Mutations in a minibinder against a bacterial EndoU nuclease domain

The target was the bacterial EndoU nuclease domain-containing protein from Kitasatospora setae.

Target sequence: MLAGNTPVLVHNTGFCLQAANSAVLKAVENPSAFFIKNKHLSFSRGTWAKFDSADIAEVQGWVAQALKSDKAVFMQNGLRDTFKVEVDTGRVIGTQGQTGIRIIVSNDGRVINALPVNP

Starting binder sequence: GEKEIEKAIREVIKKYPDKPGLLELHLTKLAFTYAKAKEAKEFRRVVRKLISQATNPIVKEKLNDQLEAADHFEREQEKERKKAAQ

Predicted complex (target, then binder):
């Protein structure tokens, strides 16, 4: 007997884990297309979170590795048609000792923001 | 067109001039809207114009964030067009 395990269709929430996973798989095919704001690179002089690298290609590689991690946690994001991925990388990647990366991904598979965070 | 894009951006700025999170959210929503409508270049031009006129530092910062993103994705789109043409 089918146990009434029909999945709830959540088209109205703007977040679907299978669609998010598909978007991540598409995104990691081209890490050089990831958008990393200059203010999150180590040469920036503001008070915001910064990756401990001035090399955008290196940071894009860290983000790609994080997106492939089995520690990735998928969450809703406030912008429709996007989602958030947070990953504890297990090593220091931010200038203030951060070990985590927060990544904003669009449903069409683009990384539109990434910054270090404390998990 | 650009006239409508400018009106939309100015309405967001008027509504959230001192709320950087909401300003970022709604400006990014407009960027997606116009990119889907094939008006990303027009959006970028309007954002650049409005940066030159902005006096509010919160607004100027968030418009600069949008310009940086728009420039990045325009470069990526151009790379994709060149690959498709080869």
């Amino acid at each position: 007997m089918l146990a009434g395990n029909t999945p709830v269709l959540v088209h109205n929430t703007g977040f679907c884990l299978q669609a998010a996973n598909s978007a991540v798989l598409k995104a990691v095919e081209n890490p050089s297309a990831f958008f990393i704001k200059n203010k999150h690179l180590s040469f920036s002089r503001g008070t915001w979170a910064k990756f401990d690298s001035a090399d955008i290609a290196e940071v894009q590689g860290w983000v790609a590795q994080a997106l492939k991690s089995d520690k990735a946690v998928f969450m809703q994001n406030g912008l429709r048609d996007t989602f958030k991925v947070e990953v504890d990388t297990g090593r220091v990647i931010g200038t203030q000792g951060q070990t985590g990366i927060r990544i904003i991904v669009s449903n069409d598979g683009r990384v539109i923001n990434a910054l270090p965070v404390n998990p | 067109g650009e006239k409508e894009i400018e009106k939309a951006i100015r309405e967001v700025i008027k509504k959230y001039p001192d709320k950087p999170g909401l300003l970022e959210l709604h400006l990014t929503k407009l960027a997606f809207t116009y990119a889907k409508a094939k008006e990303a270049k027009e959006f970028r031009r309007v954002v650049r114009k409005l940066i030159s006129q902005a006096t509010n530092p919160i607004v100027k910062e968030k418009l600069n964030d949008q310009l940086e993103a728009a420039d990045h994705f325009e470069r990526e789109q151009e790379k994709e067009r060149k690959k498709a043409a080869q």

All structures and outcomes described here were predicted by computation and have not been tested experimentally.

The first design combined the binder mutations T28Y and E68I, and it underperformed the starting design in silico by a wide margin. T28 had rested against the target's L79, while E68 had lain along target F35, K37 and N38 and hydrogen bonded to N38. The variant could not be placed on the target with confidence. Isoleucine cannot make those side-chain hydrogen bonds, and tyrosine is much bulkier than threonine, so either mutation may have been responsible.

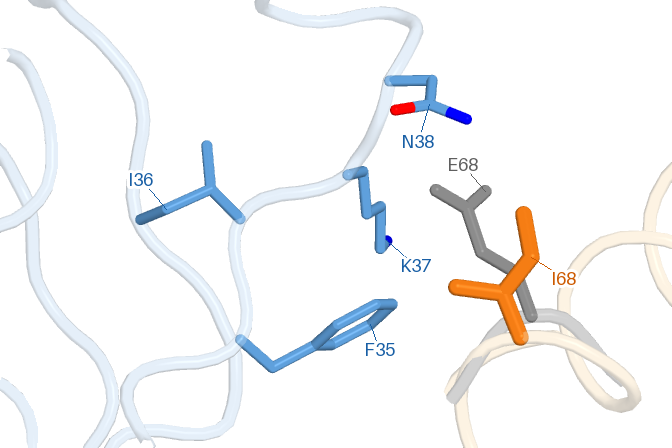
E68I laid onto the earlier pose near target F35, I36, K37 and N38, with the old side chain gray, the new one orange and target residues blue. Each close-up shows one of several predicted models, with close polar atoms joined by dashes; some don't hold up in repeat predictions, and the text doesn't count them.

With L25T and F32Y in the starting binder, predicted affinity fell sharply. Both original residues had touched the target's L79, and F32 had also reached T82, S106 and I112. No reliable binding mode emerged. A shorter side chain at 25 or an added hydroxyl at 32 could have disturbed this largely nonpolar packing.

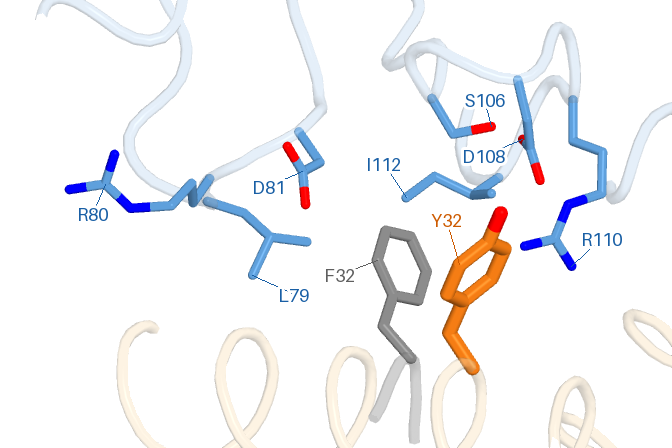
F32Y laid onto the earlier pose near target L79, S106, R110 and I112.

H72F, made alone, had a strongly negative predicted effect. The binder's histidine had packed against target A33 and F35 and hydrogen bonded to the backbone of A33. Phenylalanine retains a ring but lacks the nitrogens needed for that bond, which may explain why the modelled complex became uncertain.

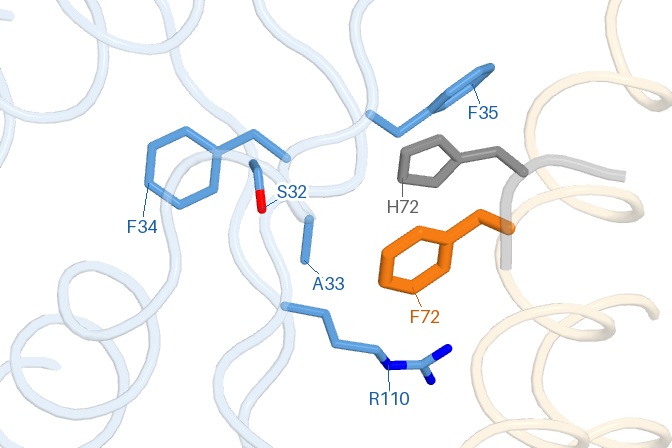
H72F laid onto the earlier pose near target A33, F34 and F35.

The binder mutation D65Y came out far behind in the prediction. D65 had formed salt bridges with the target's K37 and K39, and the variant had no dependable pose. Replacing a compact acid with a large neutral ring probably left these lysines without a suitable partner.

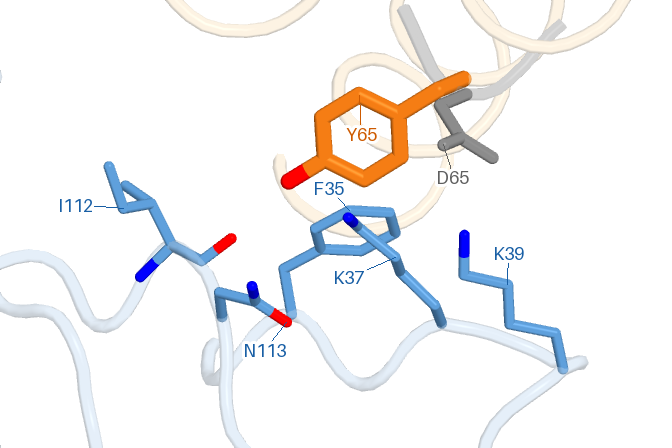
D65Y laid onto the earlier pose near target K37 and K39.

Together, F73Q and E76T were predicted to diminish binding greatly. The binder's F73 had packed against target F35, R110 and I112, and E76 against A33. The variant's position on the target was unresolved. Removing an aromatic ring from a mostly hydrophobic patch seemed the likelier cause, although the two mutations were not separated.

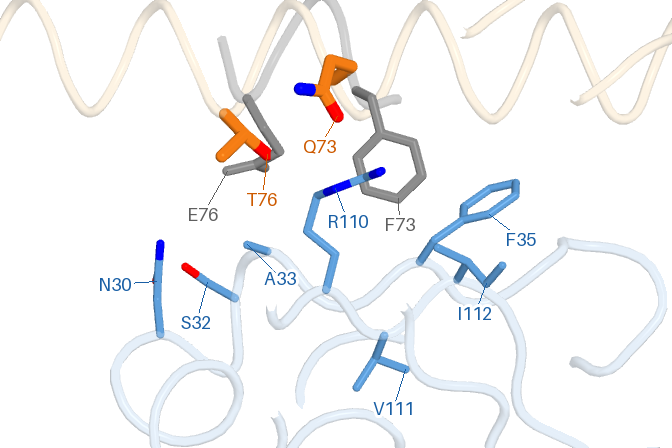
F73Q and E76T with target A33, F35, R110 and I112.

L25S underperformed the starting design in silico. The binder's leucine had packed against target L79, which the short serine scarcely reached. Elsewhere, binder K29 came close to the like-charged target R80, and binder D65 lost its salt bridge to K39. Position 25 appeared to need enough length to meet L79.

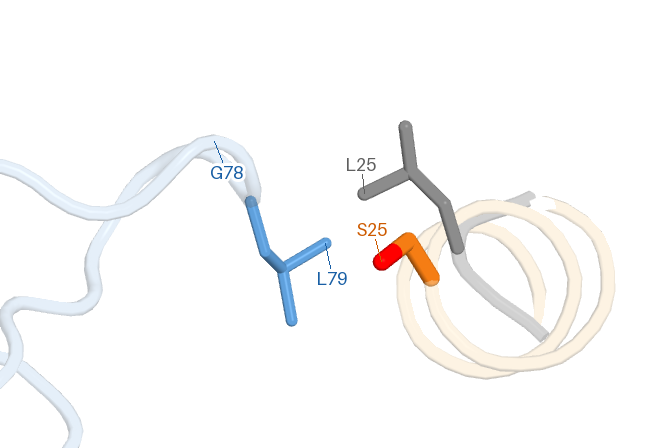
L25S beside target G78 and L79.

Predicted affinity dropped steeply with F32H. The complex could no longer be modelled with confidence once the binder lost the phenylalanine that had lain against target L79, T82, S106 and I112. The smaller, more polar histidine presumably covered this surface poorly.

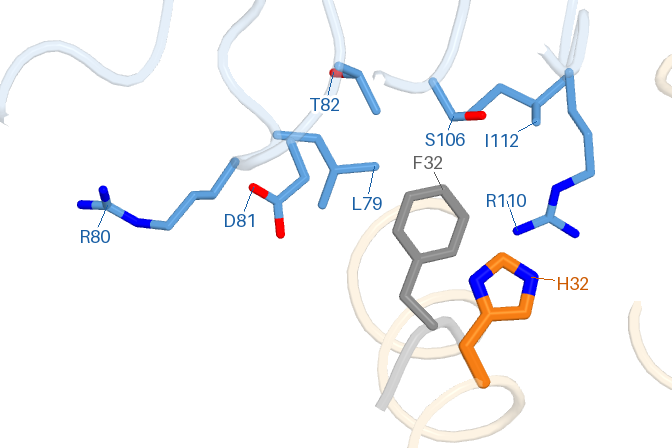
F32H laid onto the earlier pose near target L79, T82, S106 and I112.

The design carrying L25Y and D65M came out far behind in the prediction. It replaced both the binder leucine next to target L79 and the aspartate paired with K37 and K39, and it yielded no trustworthy pose. The result was consistent with a need for negative charge at 65, but the bulk of Y25 could also have contributed.

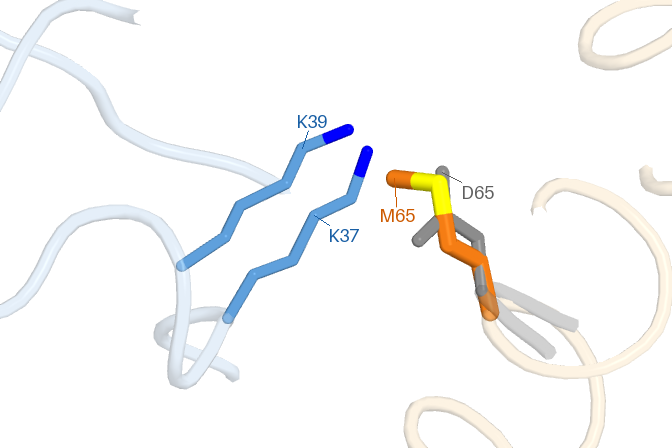
D65M laid onto the earlier pose near target K37 and K39.

For L25R with E68R, the predicted effect was strongly negative. The binder's L25 had contacted target L79, and E68 had hydrogen bonded to N38 beside K37. No convincing arrangement was found for the variant. Arginines may have been unwelcome on a target surface already bearing K37, K39 and R80.

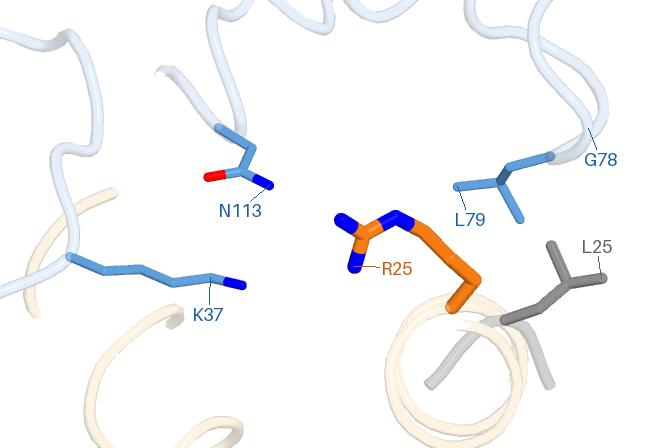
L25R laid onto the earlier pose near target K37, G78, L79 and N113.

K29H with E68Q outperformed the starting design in silico. The binder's Q68 preserved the glutamate's packing against target F35, K37 and N38 and its hydrogen bonds to N38, and added a bond to the backbone of I36. An amide can donate as well as accept hydrogen bonds, which suits an exposed loop backbone. H29 only grazed target L79, where K29 had packed, but it removed a positive charge near R80. Either mutation could have supplied the gain, and both were carried forward in the best design so far.

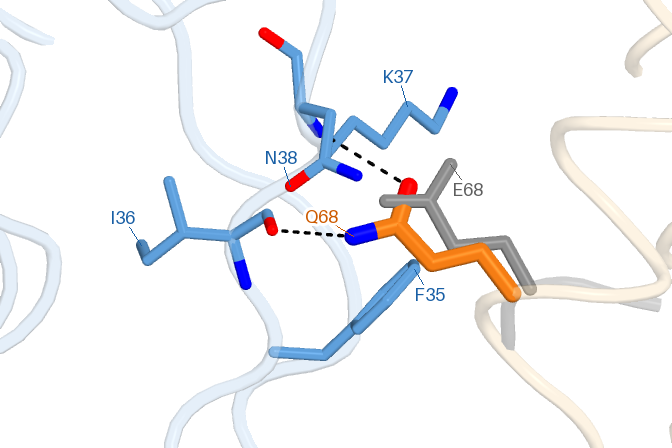
E68Q beside target F35, I36, K37 and N38.

Adding T28Q and E61R was predicted to diminish binding severely. In the best design so far, T28 touched target L79, while E61 paired with K39 and packed against W48. The variant had no well-defined pose. Charge reversal beside K39 was a plausible cause, though the longer side chain at 28 could not be excluded.

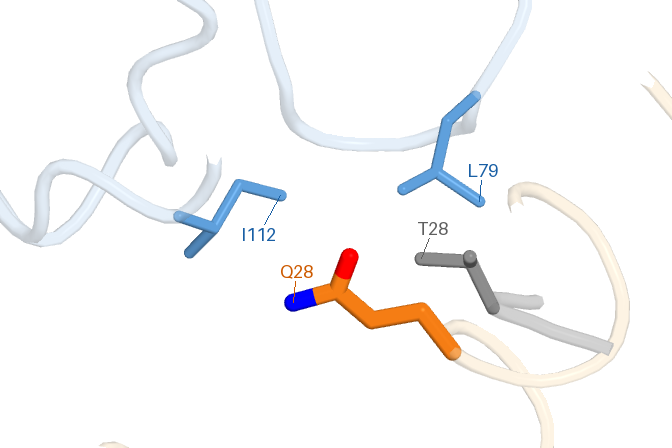
T28Q laid onto the earlier pose near target L79 and I112.

With L25Q and K62Y, predicted affinity rose. The binder's Q25 still packed against target L79, and Y62, though it made little contact with K39, removed a positive charge that had sat close to that lysine. Binder H26 gained contact with L79 and F32 with R110, while T28 left L79, F73 left R110, and K36 lost a salt bridge to target D81. Relief of repulsion may have helped, but neither mutation was isolated. This became the best design so far.

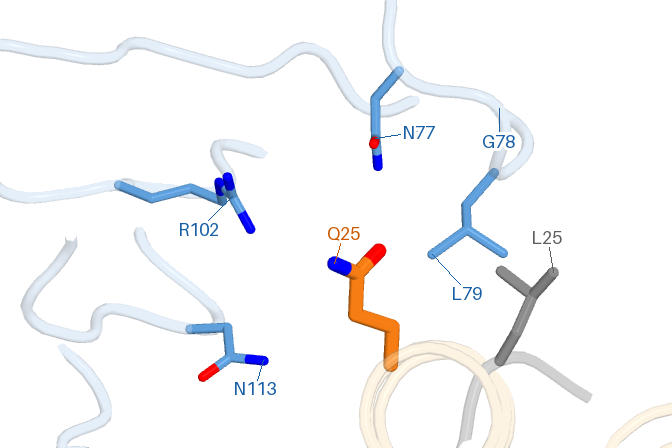
L25Q with target N77, G78, L79, R102 and N113.

D65E came out behind the best design so far in the prediction. The binder's aspartate had packed against target K39 and formed a salt bridge with it. Glutamate did the same and also reached K37, so the contacts did not explain the decline. Retaining the charge was evidently not sufficient.

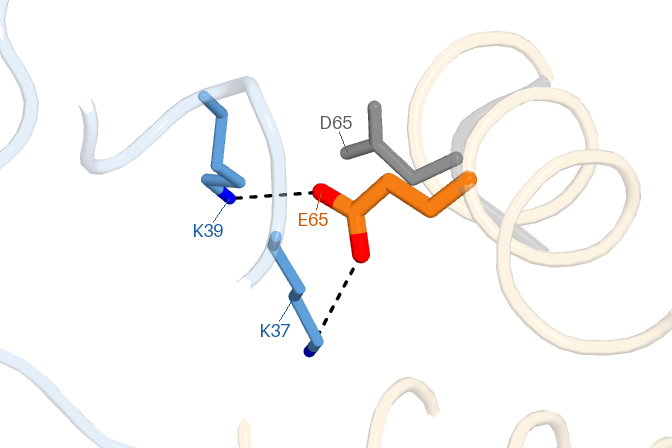
D65E with target K37 and K39.

Q25I had a large negative predicted effect. Like the glutamine, the binder's isoleucine packed against target L79, and it also touched I104, while binder E80 gained a salt bridge to R110. These added contacts gave no clear reason for the loss.

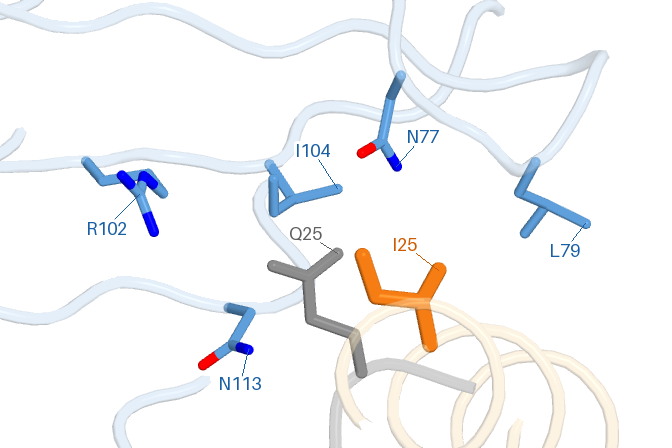
Q25I with target N77, L79, R102, I104 and N113.

The pair E24Y and F32M underperformed the best design so far in silico by a large margin. The binder's salt bridge from E24 to target K37 gave way to simple packing, while M32 touched R110 as F32 had. Binder K36 moved against the like-charged R110, T28 met F35, and D65 stopped packing on K39. Less favorable electrostatics and the missing ring at 32 were both possible causes.

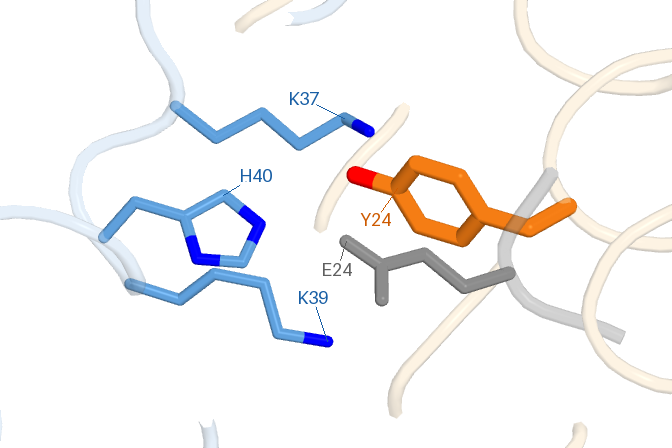
E24Y with target K37, K39 and H40.

Predicted affinity fell with Q25M, though less than with Q25I. The binder's methionine likewise kept the contact with target L79 and added I104. Neither hydrophobic replacement matched glutamine, which suggested that more nonpolar contact here was not in itself useful.

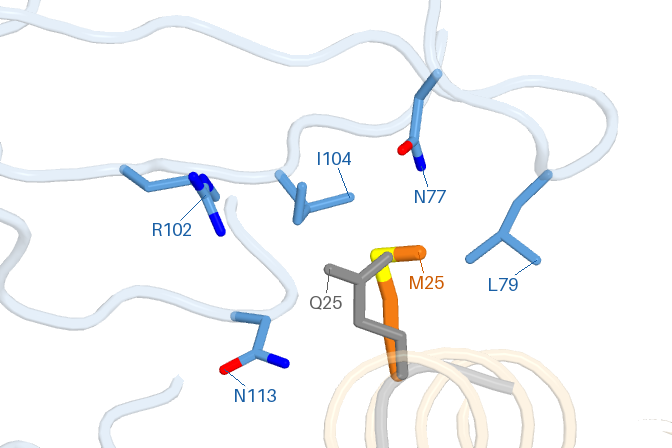
Q25M with target N77, L79, R102, I104 and N113.

K36Y with E80Q came out behind in the prediction. Neither binder position had held a steady target contact in the best design so far. Y36 now packed against target R110 and hydrogen bonded to it, while Q80 remained unengaged. The contacts did not account for the result, although losing an acid within reach of R110 may have mattered.

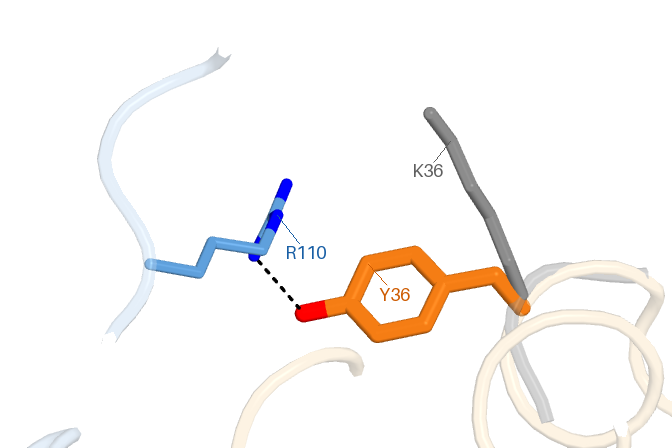
K36Y beside target R110, with the old binder laid onto the new pose.

Q77Y was predicted to boost binding greatly. The binder's glutamine had made no lasting contact, whereas tyrosine packed against target R110 and hydrogen bonded to both D108 and R110. Binder E80 also gained a salt bridge to R110, and F32 lost its contact with that arginine. Tyrosine probably suited the site because its ring could lie against the arginine while its hydroxyl engaged the charged groups. The mutation was kept in the best design so far.

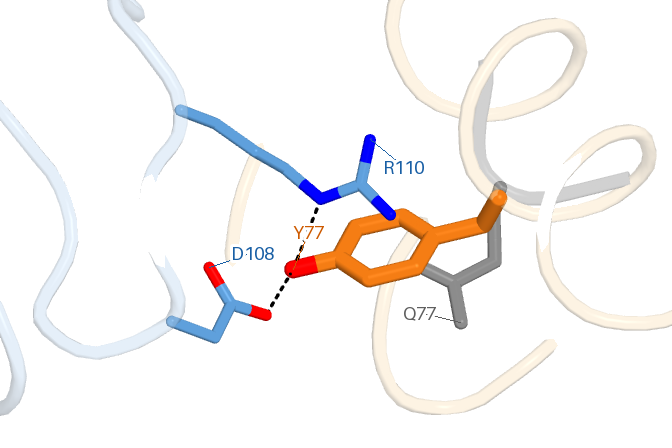
Q77Y with target D108 and R110.

When E11K and Y77F were added, the predicted effect was negative. Binder position 11 had no steady contact with the target before or after. F77 still packed against R110 but lost the hydrogen bonds to D108 and R110. Among other shifts, binder T28 lost a hydrogen bond to target K37 and H29 lost one to the backbone of R80. This pointed to a role for the tyrosine hydroxyl, although the charge reversal at 11 may have contributed.

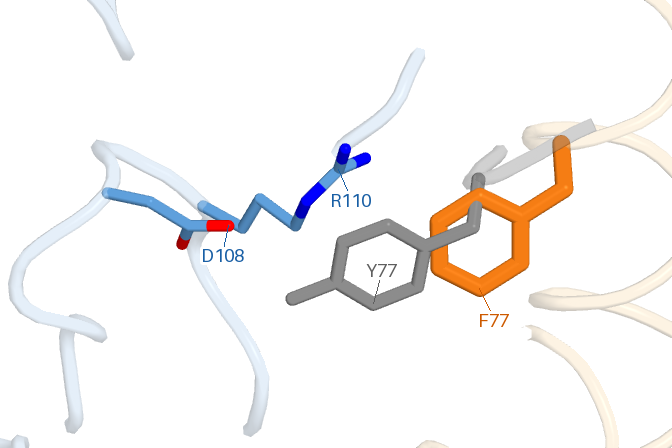
Y77F with target D108 and R110.

The best design overall carried L25Q, K29H, K62Y, E68Q and Q77Y. It far outperformed the starting design in silico, and its interface was predicted with confidence.

Final binder sequence: GEKEIEKAIREVIKKYPDKPGLLEQHLTHLAFTYAKAKEAKEFRRVVRKLISQATNPIVKEYLNDQLQAADHFEREYEKERKKAAQ

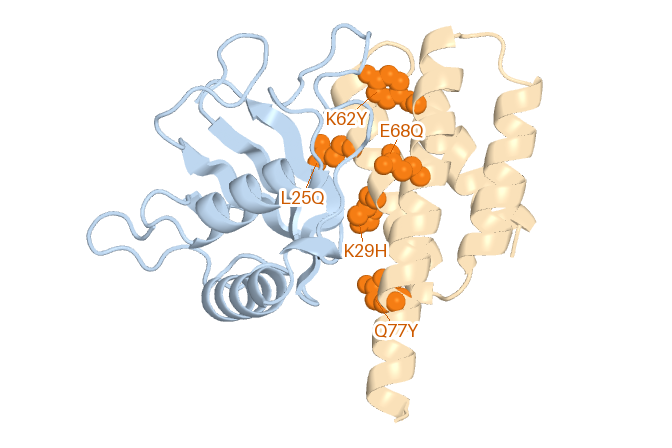
The final complex, with the target pale blue, the binder pale orange and side chains that differ from the start as orange spheres.

Taken together, the predictions favored a binder whose second and fourth helices combined aromatic packing with well-placed polar groups. In the final model, binder F32 lay against target S106 and I112, and F73 against F35 and I112. H72 and Q68 hydrogen bonded to the target backbone at A33, I36 and N38. The target's lysines were met by acids, K37 by binder E24 and K39 by D65, with a neutral Y62 now also bonding to K39. Around target L79, the favored set was binder Q25, H26 and H29, with a small T28 nearby bonding to K37. The clearest single predicted gain came from tyrosine at 77, which engaged target D108 and R110 with support from binder E80.

The predictions disfavored histidine at binder position 32, phenylalanine at 72, tyrosine or even glutamate at 65, and serine, isoleucine or methionine at 25. Less certainly, because the mutations came in pairs, they argued against positive charge facing the target's lysines and against losing the acid at 24, the ring at 73 or the hydroxyl at 77.